# Side-chain swaps in a minibinder against an NlpC/P60 protein

The target was the NlpC/P60 domain-containing protein from Treponema denticola.

Target sequence: MNIQDLFKSIGDGGCLYLCYYYCACGFDFSYDKIIGAYEALLDYGNIKTNGYVLNGEAVIKQLGSNKKIIKGIPKEGEYIACYVYKDYTHFVVKNAATDKIIFNSMANSVCVIKGTEDKTRARYLE

Starting binder sequence: MSDYTVEKTEKDGGRATLMIFKDKEGIEVFALIIRKKPNGKYRIITFENSELLIKIYDTEEEVIEAVKKL

A model of the two together, with the target as the first chain:
């Protein structure tokens, strides 16, 4: 068994959680911190076993950030974008100024390849 | 019992313990998290084949026995 395979399981069902981690903690993924925060969030009822985020502010706080979640797309900087294809949704981190995806937990996501961004679900940390 | 090196890290202010198991080459092979719940029971989350396995135990002794069988 490989801890990397464990992380993939969280990534496949927890794209929004991983986007919050990216925005709150930066580029240096720590499996220790990702797994530890995820377990605590499960215990407190703020995330489901499939990675579905029930309380985004609780996620940010558990990761040690004082930032707040703001609805919308900023003029510049990072934001969390929602892509939709049929009944599927997938969250990624984008650069608002360039419109480029800078973090994607699932590189072959059908939502990103075939779907469209739902800008009403965009959010960012400030 | 398997021949692993175990690294322990306290999480959530000591309410949970992360255990990372490494083989003799130092490669991380699996991990588990043990939480002592306020009701006195223990929750273990282990990861296997890209799935989360969650088990609840009544006593610390049961937890120790479960970990030995990994």
């Amino acid at each position: 068994m490989n801890i990397q395979d464990l992380f993939k399981s969280i990534g496949d069902g927890g794209c929004l959680y991983l986007c919050y981690y990216y925005c709150a903690c930066g580029f240096d993924f720590s499996y220790d911190k990702i797994i530890g925060a995820y377990e605590a969030l499960l215990d407190y009822g703020n995330i489901k076993t499939n990675g579905y985020v029930l309380n985004g502010e609780a996620v940010i706080k558990q990761l040690g950030s004082n930032k707040k979640i703001i609805k919308g797309i900023p003029k510049e900087g990072e934001y969390i974008a929602c892509y939709v294809y049929k009944d599927y949704t997938h969250f990624v981190v984008k650069n608002a100024a360039t419109d480029k995806i800078i973090f994607n937990s699932m590189a072959n996501s059908v939502c990103v390849i075939k779907g469209t961004e739902d800008k009403t679900r965009a959010r960012y940390l400030e | 019992m398997s021949d692993y090196t175990v690294e322990k890290t306290e999480k959530d202010g000591g309410r949970a313990t992360l255990m990372i198991f490494k083989d003799k080459e130092g490669i991380e092979v699996f991990a588990l998290i043990i939480r002592k719940k306020p009701n006195g029971k223990y929750r273990i989350i282990t990861f296997e084949n890209s799935e989360l396995l969650i088990k609840i135990y009544d006593t610390e002794e049961e937890v120790i026995e479960a970990v030995k069988k990994l």

Structures and binding outcomes alike were computed, not measured in the lab.

## Trial 1: S50->L

Against the target, the S50->L variant was predicted to perform worse than the template (the best design so far, here the starting binder). In a binder loop, S50 had made a backbone hydrogen bond to target S9. With leucine there, the binder could not be placed reliably, so its new contacts were unknown. The swap was dropped.

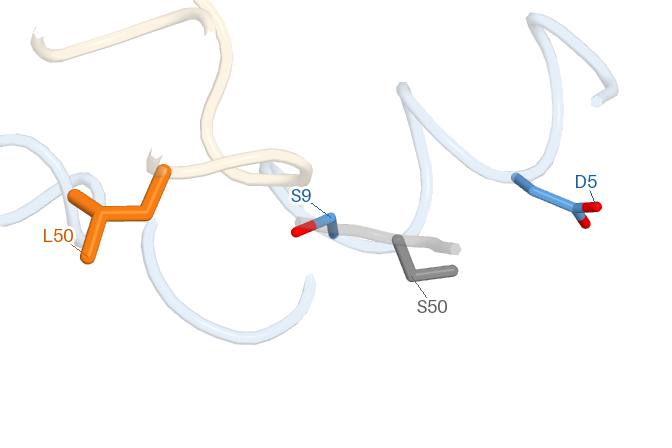
S50->L laid onto the template's pose near target D5 and S9, with the old side chain gray, the new one orange and target residues blue. Here and below, any dashes link polar atoms that lie close in one sampled model; the text follows the consensus of the predictions, so the two can differ.

## Trial 2: S50->Y

The prediction for S50->Y with this target: unfavorable. Tyrosine also left the binding pose uncertain. Taken with the leucine result, this suggested that extra bulk sat poorly where the loop approached target S9. The template kept its serine.

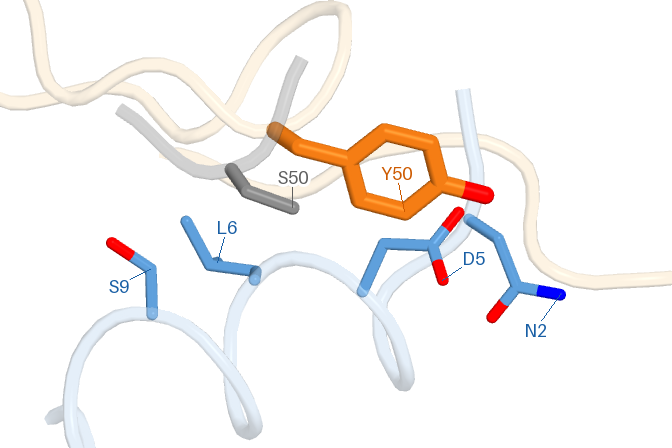
S50->Y laid onto the template's pose, with target N2, D5, L6 and S9.

## Trial 3: I33->L

The I33->L variant was expected to bind the target less tightly than the template. On binder strand 3, I33 had rested against target I35 and E39, whereas leucine gave no dependable pose. The two side chains are equal in size and similarly hydrophobic, so isoleucine's branching near the backbone, which suits a strand, may have mattered. I33 stayed.

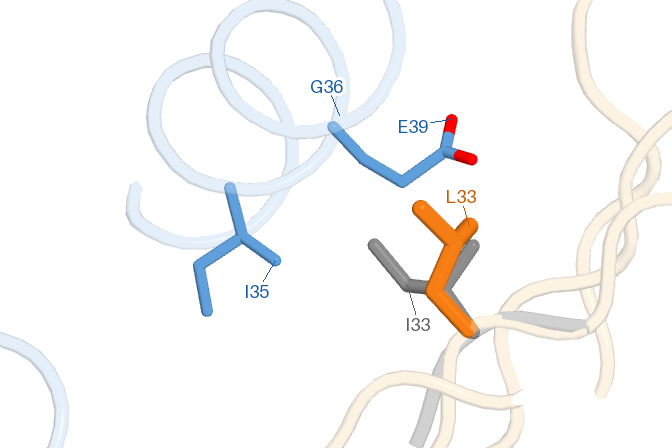
I33->L overlaid on the template's pose, with target I35, G36 and E39.

## Trial 4: T9->K/S50->L/E51->K/L52->K

In the model, the T9->K/S50->L/E51->K/L52->K variant engaged the target more strongly than the template did. On binder strand 1, T9 had only grazed target D32, while K9 lay against it and formed a salt bridge. Binder L50 traded the backbone hydrogen bond to target S9 for packing against target D5 and K8. Binder position 51, on strand 5, hardly reached target S9 before or after.

Binder K52 kept leucine's packing against target Y38 and T49 and added hydrogen bonds to the backbone of target S9, I10 and T49. Lysine can do both, having a hydrocarbon stem and a donor at its tip.

Elsewhere, binder I20 settled against target D32 and binder E28 against target Y31, while binder K11 and I33 lost their packing with target D32 and I35, respectively. No single swap could be credited. All four were carried into the new template.

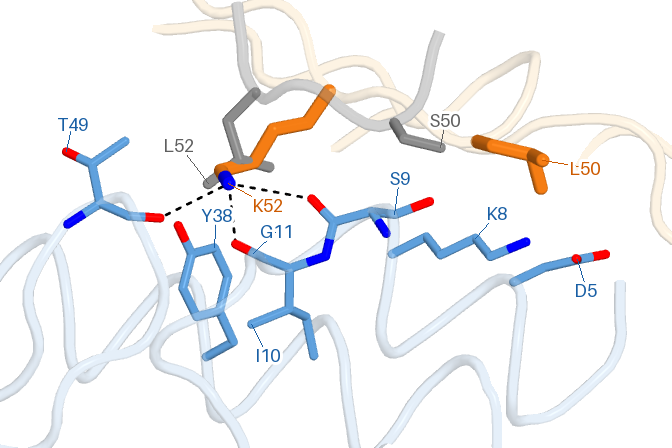
L52->K and S50->L, with target D5, K8, S9, I10, G11, Y38 and T49.

## Trial 5: E48->R

The E48->R mutant looked like a large improvement in predicted binding. Position 48, on binder strand 4, had no stable target contact in either the template or the variant, though binder I33 regained its packing against target I35. Direct contacts did not explain so large a gain. One possibility was that replacing a negative charge with a positive one helped at a distance, since the target site included the acidic D32, E39 and D43. The variant became the template.

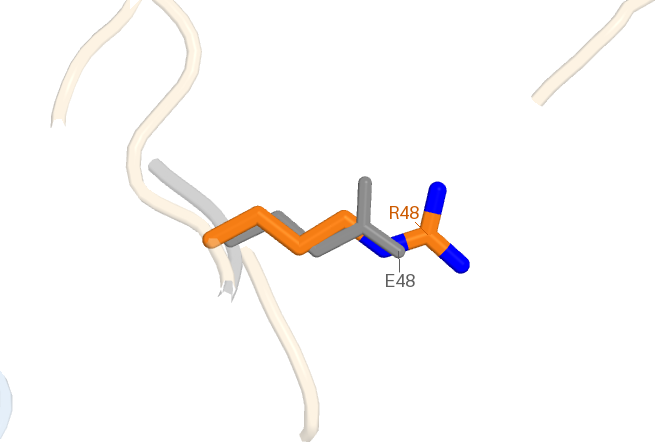
E48->R, with no target residue near enough to be drawn.

## Trial 6: R15->L/E28->R/I33->S/K52->R

Versus the template, R15->L/E28->R/I33->S/K52->R was predicted to bind far worse. On binder strand 2, R15 had hydrogen-bonded to target Y44, and binder loop residue E28 had bonded backbone to backbone with target M1 while leaning on target Y31. Binder I33 had covered target I35 and E39, and binder K52 had reached the target backbone at S9, I10 and T49.

No trustworthy pose emerged. Serine may have been too small and polar at position 33, or arginine the wrong shape at 52, but the effects could not be separated. None of the swaps was kept.

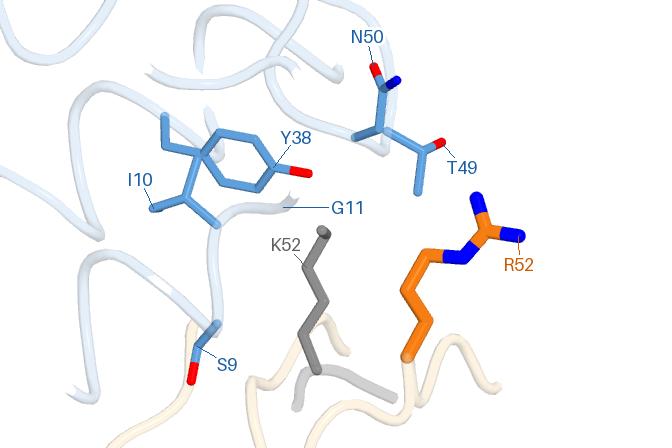
K52->R laid onto the template's pose, with target S9, I10, G11, Y38, T49 and N50.

## Trial 7: K11->H/D12->F/I20->H/E28->V

Against the target, the K11->H/D12->F/I20->H/E28->V variant performed far worse than the template in the prediction. Binder K11 had formed a salt bridge with target D32, and binder loop residue D12 had nestled against target A40 and Y44, hydrogen-bonding to the latter. Binder I20 had only brushed target D32, while binder E28 had met target M1 and Y31.

The variant's placement was uncertain. A mostly neutral histidine would likely weaken the salt bridge, and phenylalanine lacks aspartate's polar group, but neither was tested alone. The template stood.

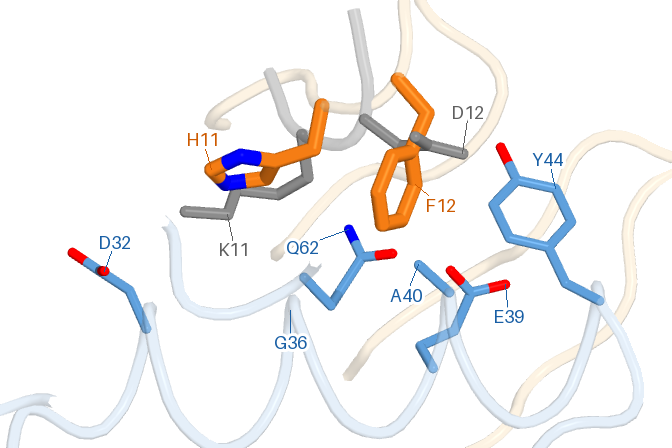
D12->F and K11->H overlaid on the template's pose, with target D32, G36, E39, A40, Y44 and Q62.

## Trial 8: L50->G

The computed effect of L50->G on binding: favorable. Leucine's packing against target D5 gave way to a hydrogen bond between the backbones of binder G50 and target S9. Binder V29 also gained a backbone pairing with target M1, and binder K52 a hydrogen bond to target Y38.

Glycine probably let the loop approach more closely. This agreed with the poor results for bulky single swaps here and suggested that trial 4 had succeeded despite its leucine. G50 entered the template.

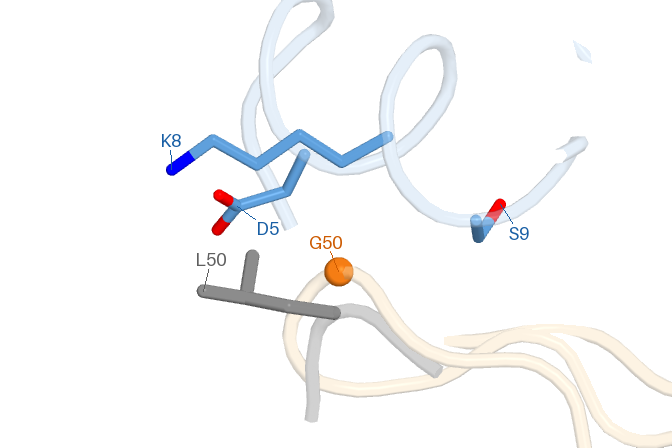
L50->G, with target D5, K8 and S9.

## Trial 9: L18->I

The L18->I variant was expected to bind the target about as well as the template. From binder strand 2, either side chain lay against target D32 and I35. This position appeared to accept both branching patterns, unlike binder position 33. The template retained L18.

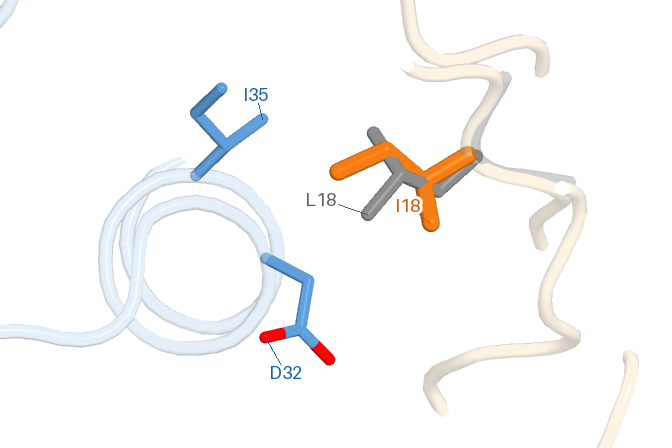
L18->I, with target D32 and I35.

## Trial 10: R43->Q

As modelled, the R43->Q variant engaged the target far less strongly than the template did. On binder strand 4, R43 had formed salt bridges with target E39 and D43, but glutamine found no lasting contact. The pose shifted, binder L18 left target I35, and the backbone bonds from binder V29 to target M1 and binder G50 to target S9 disappeared. The shorter, neutral side chain apparently could not anchor the binder on this acidic helix. R43 stayed.

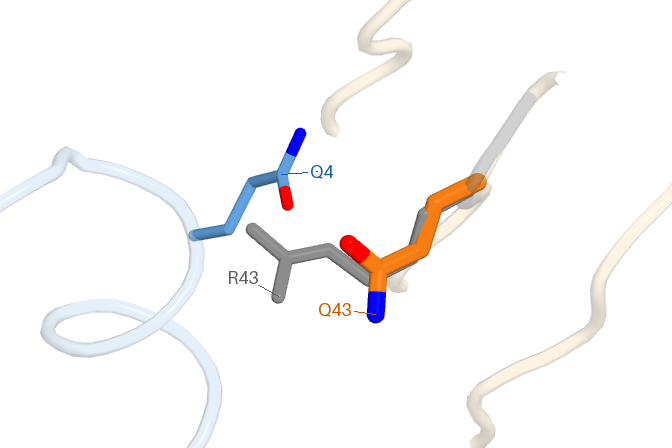
R43->Q, with the old binder laid onto the new pose and target Q4 drawn.

## Trial 11: K9->R/L18->S/I20->L/E28->K

The K9->R/L18->S/I20->L/E28->K mutant looked like a large step backward in the prediction. Binder K9, L18 and, marginally, I20 had gathered around target D32, with L18 also touching target I35. Binder E28 had contacted target M1 and Y31.

The new contacts could not be read reliably. Serine at position 18 may have cost hydrophobic packing, although the charge reversal at 28 or the milder swaps could also have contributed. The set was discarded.

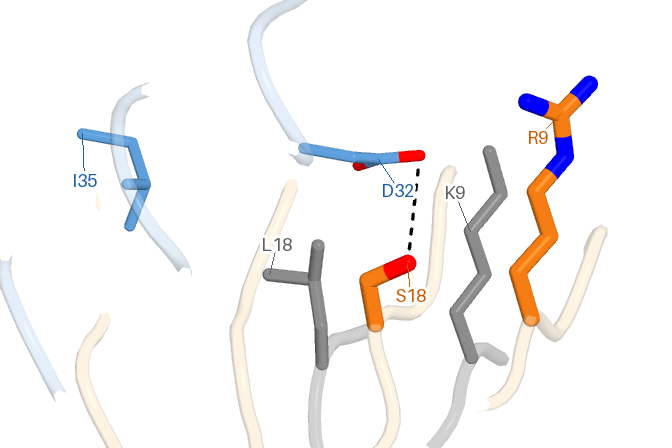
L18->S and K9->R, with target D32 and I35.

## Trial 12: K11->H/D12->V/R43->N/N49->M

Versus the template, K11->H/D12->V/R43->N/N49->M was computed to bind far worse. Binder K11 had paired with target D32, and binder R43 with target E39 and D43. Binder D12 had met target A40 and Y44, while binder loop residue N49 had scarcely reached target M1.

The variant had no well-defined pose. Losing the charge at position 43 was a plausible cause, given R43->Q, but this trial did not isolate it. The template was unchanged.

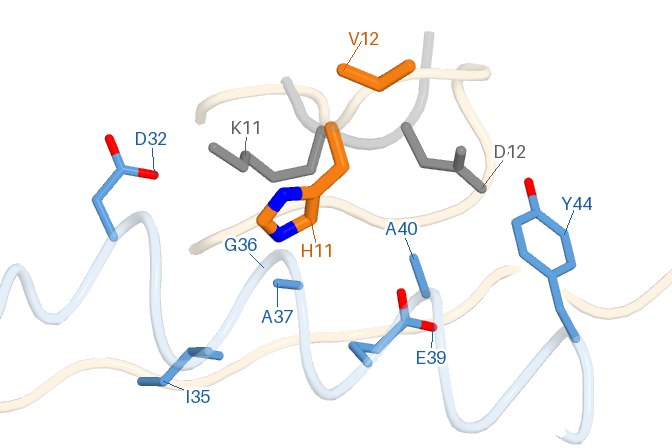
K11->H and D12->V laid onto the template's pose, with target D32, I35, E39, A40 and Y44 among the residues drawn.

## Trial 13: F47->Y

Against the target, the F47->Y variant was predicted to perform worse than the template. From binder strand 4, both rings packed against target S9, I35 and Y38, so the contacts did not explain the loss. The added hydroxyl may have been costly to bury in a partly hydrophobic spot. F47 was retained.

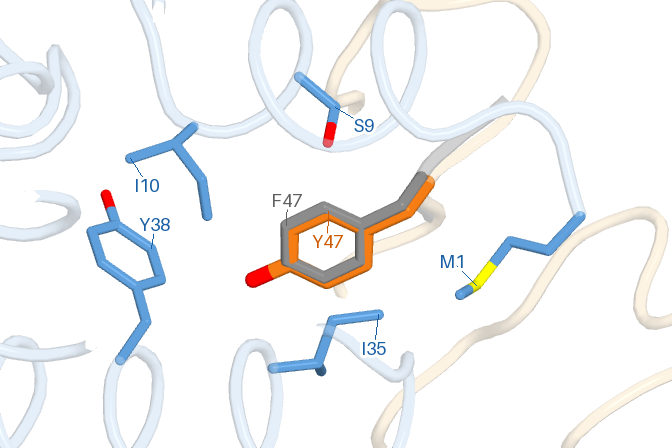
F47->Y, with target M1, S9, I10, I35 and Y38.

## Trial 14: K52->L

The prediction for K52->L with this target: unfavorable. Leucine still touched target S9 and Y38, but lost lysine's packing against target I10 and its hydrogen bonds to target Y38 and the backbone of target S9, I10 and T49. Binder K51 gained a backbone hydrogen bond to target S9, while binder V29 lost its bond to target M1.

This reversal isolated one swap from trial 4, though in a later template, and suggested that lysine's charged tip added something packing alone could not. K52 stayed.

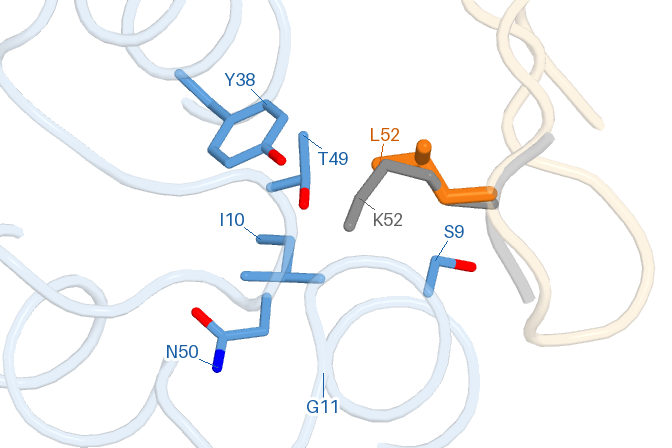
K52->L, with target S9, I10, G11, Y38, T49 and N50.

## Trial 15: R15->K

The R15->K variant was expected to bind about as tightly as the template. By this stage binder R15 only skimmed target Y44, and lysine did the same. Keeping the positive charge at a marginal contact seemed to change little, and the template kept R15.

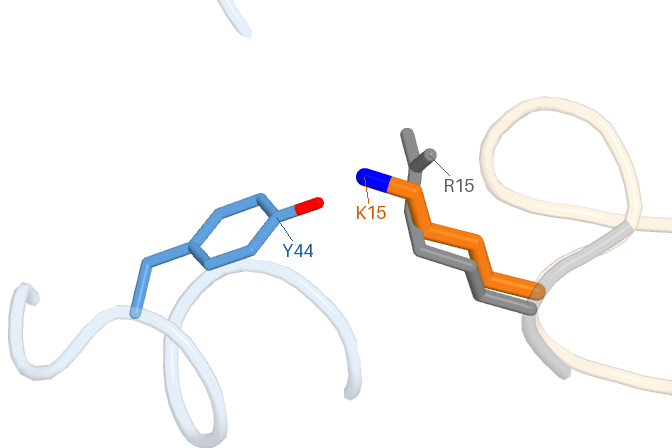
R15->K, with target Y44.

## Trial 16: R35->Q

In the model, the R35->Q variant engaged the target far less strongly than the template did. On binder strand 3, R35 had lain across target E39 and D43 and formed salt bridges with them, whereas glutamine held no consistent contact. The binder moved, its D12 lost hold of target Y44, and its E28 lost the backbone bond to target M1. As at binder position 43, charge pairing appeared to maintain the wider pose. The swap was dropped.

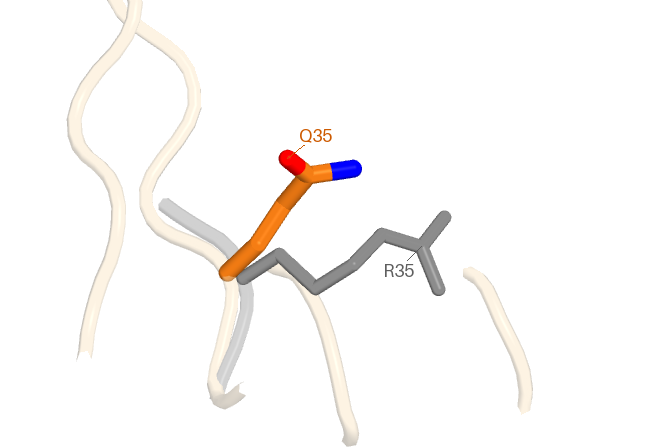
R35->Q, with the old binder laid onto the new pose and no target residue near enough to be drawn.

## The best design and what the predictions favored

The best design was the template from trial 8, carrying T9->K/E48->R/S50->G/E51->K/L52->K relative to the start. It was predicted to bind far better than the starting binder, with a confidently modelled interface.

Final binder sequence: MSDYTVEKKEKDGGRATLMIFKDKEGIEVFALIIRKKPNGKYRIITFRNGKKLIKIYDTEEEVIEAVKKL

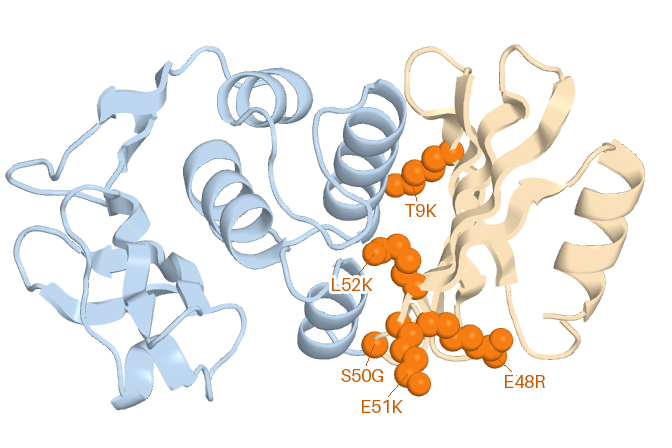
The whole final complex, with the target pale blue, the binder pale orange and side chains that differ from the start as orange spheres.

The predictions favored positive side chains facing the target's acidic helix. Binder R35 and R43 paired with target E39 and D43, and glutamine at either position brought a large predicted loss. Binder K37 also paired with target D43, and binder K9 and K11 with target D32. Arginine was strongly preferred to glutamate at binder position 48, despite lacking a stable contact.

Around target I35, the predictions favored hydrophobic binder residues: isoleucine over leucine at 33, phenylalanine over tyrosine at 47, and either leucine or isoleucine at 18. Near target S9, they favored glycine at binder position 50 for backbone pairing, and lysine at 52 for both packing and hydrogen bonding. The binder changes to avoid, as modelled, were bulk at 50, a purely hydrophobic side chain at 52 and, above all, loss of the arginine at 35 or 43.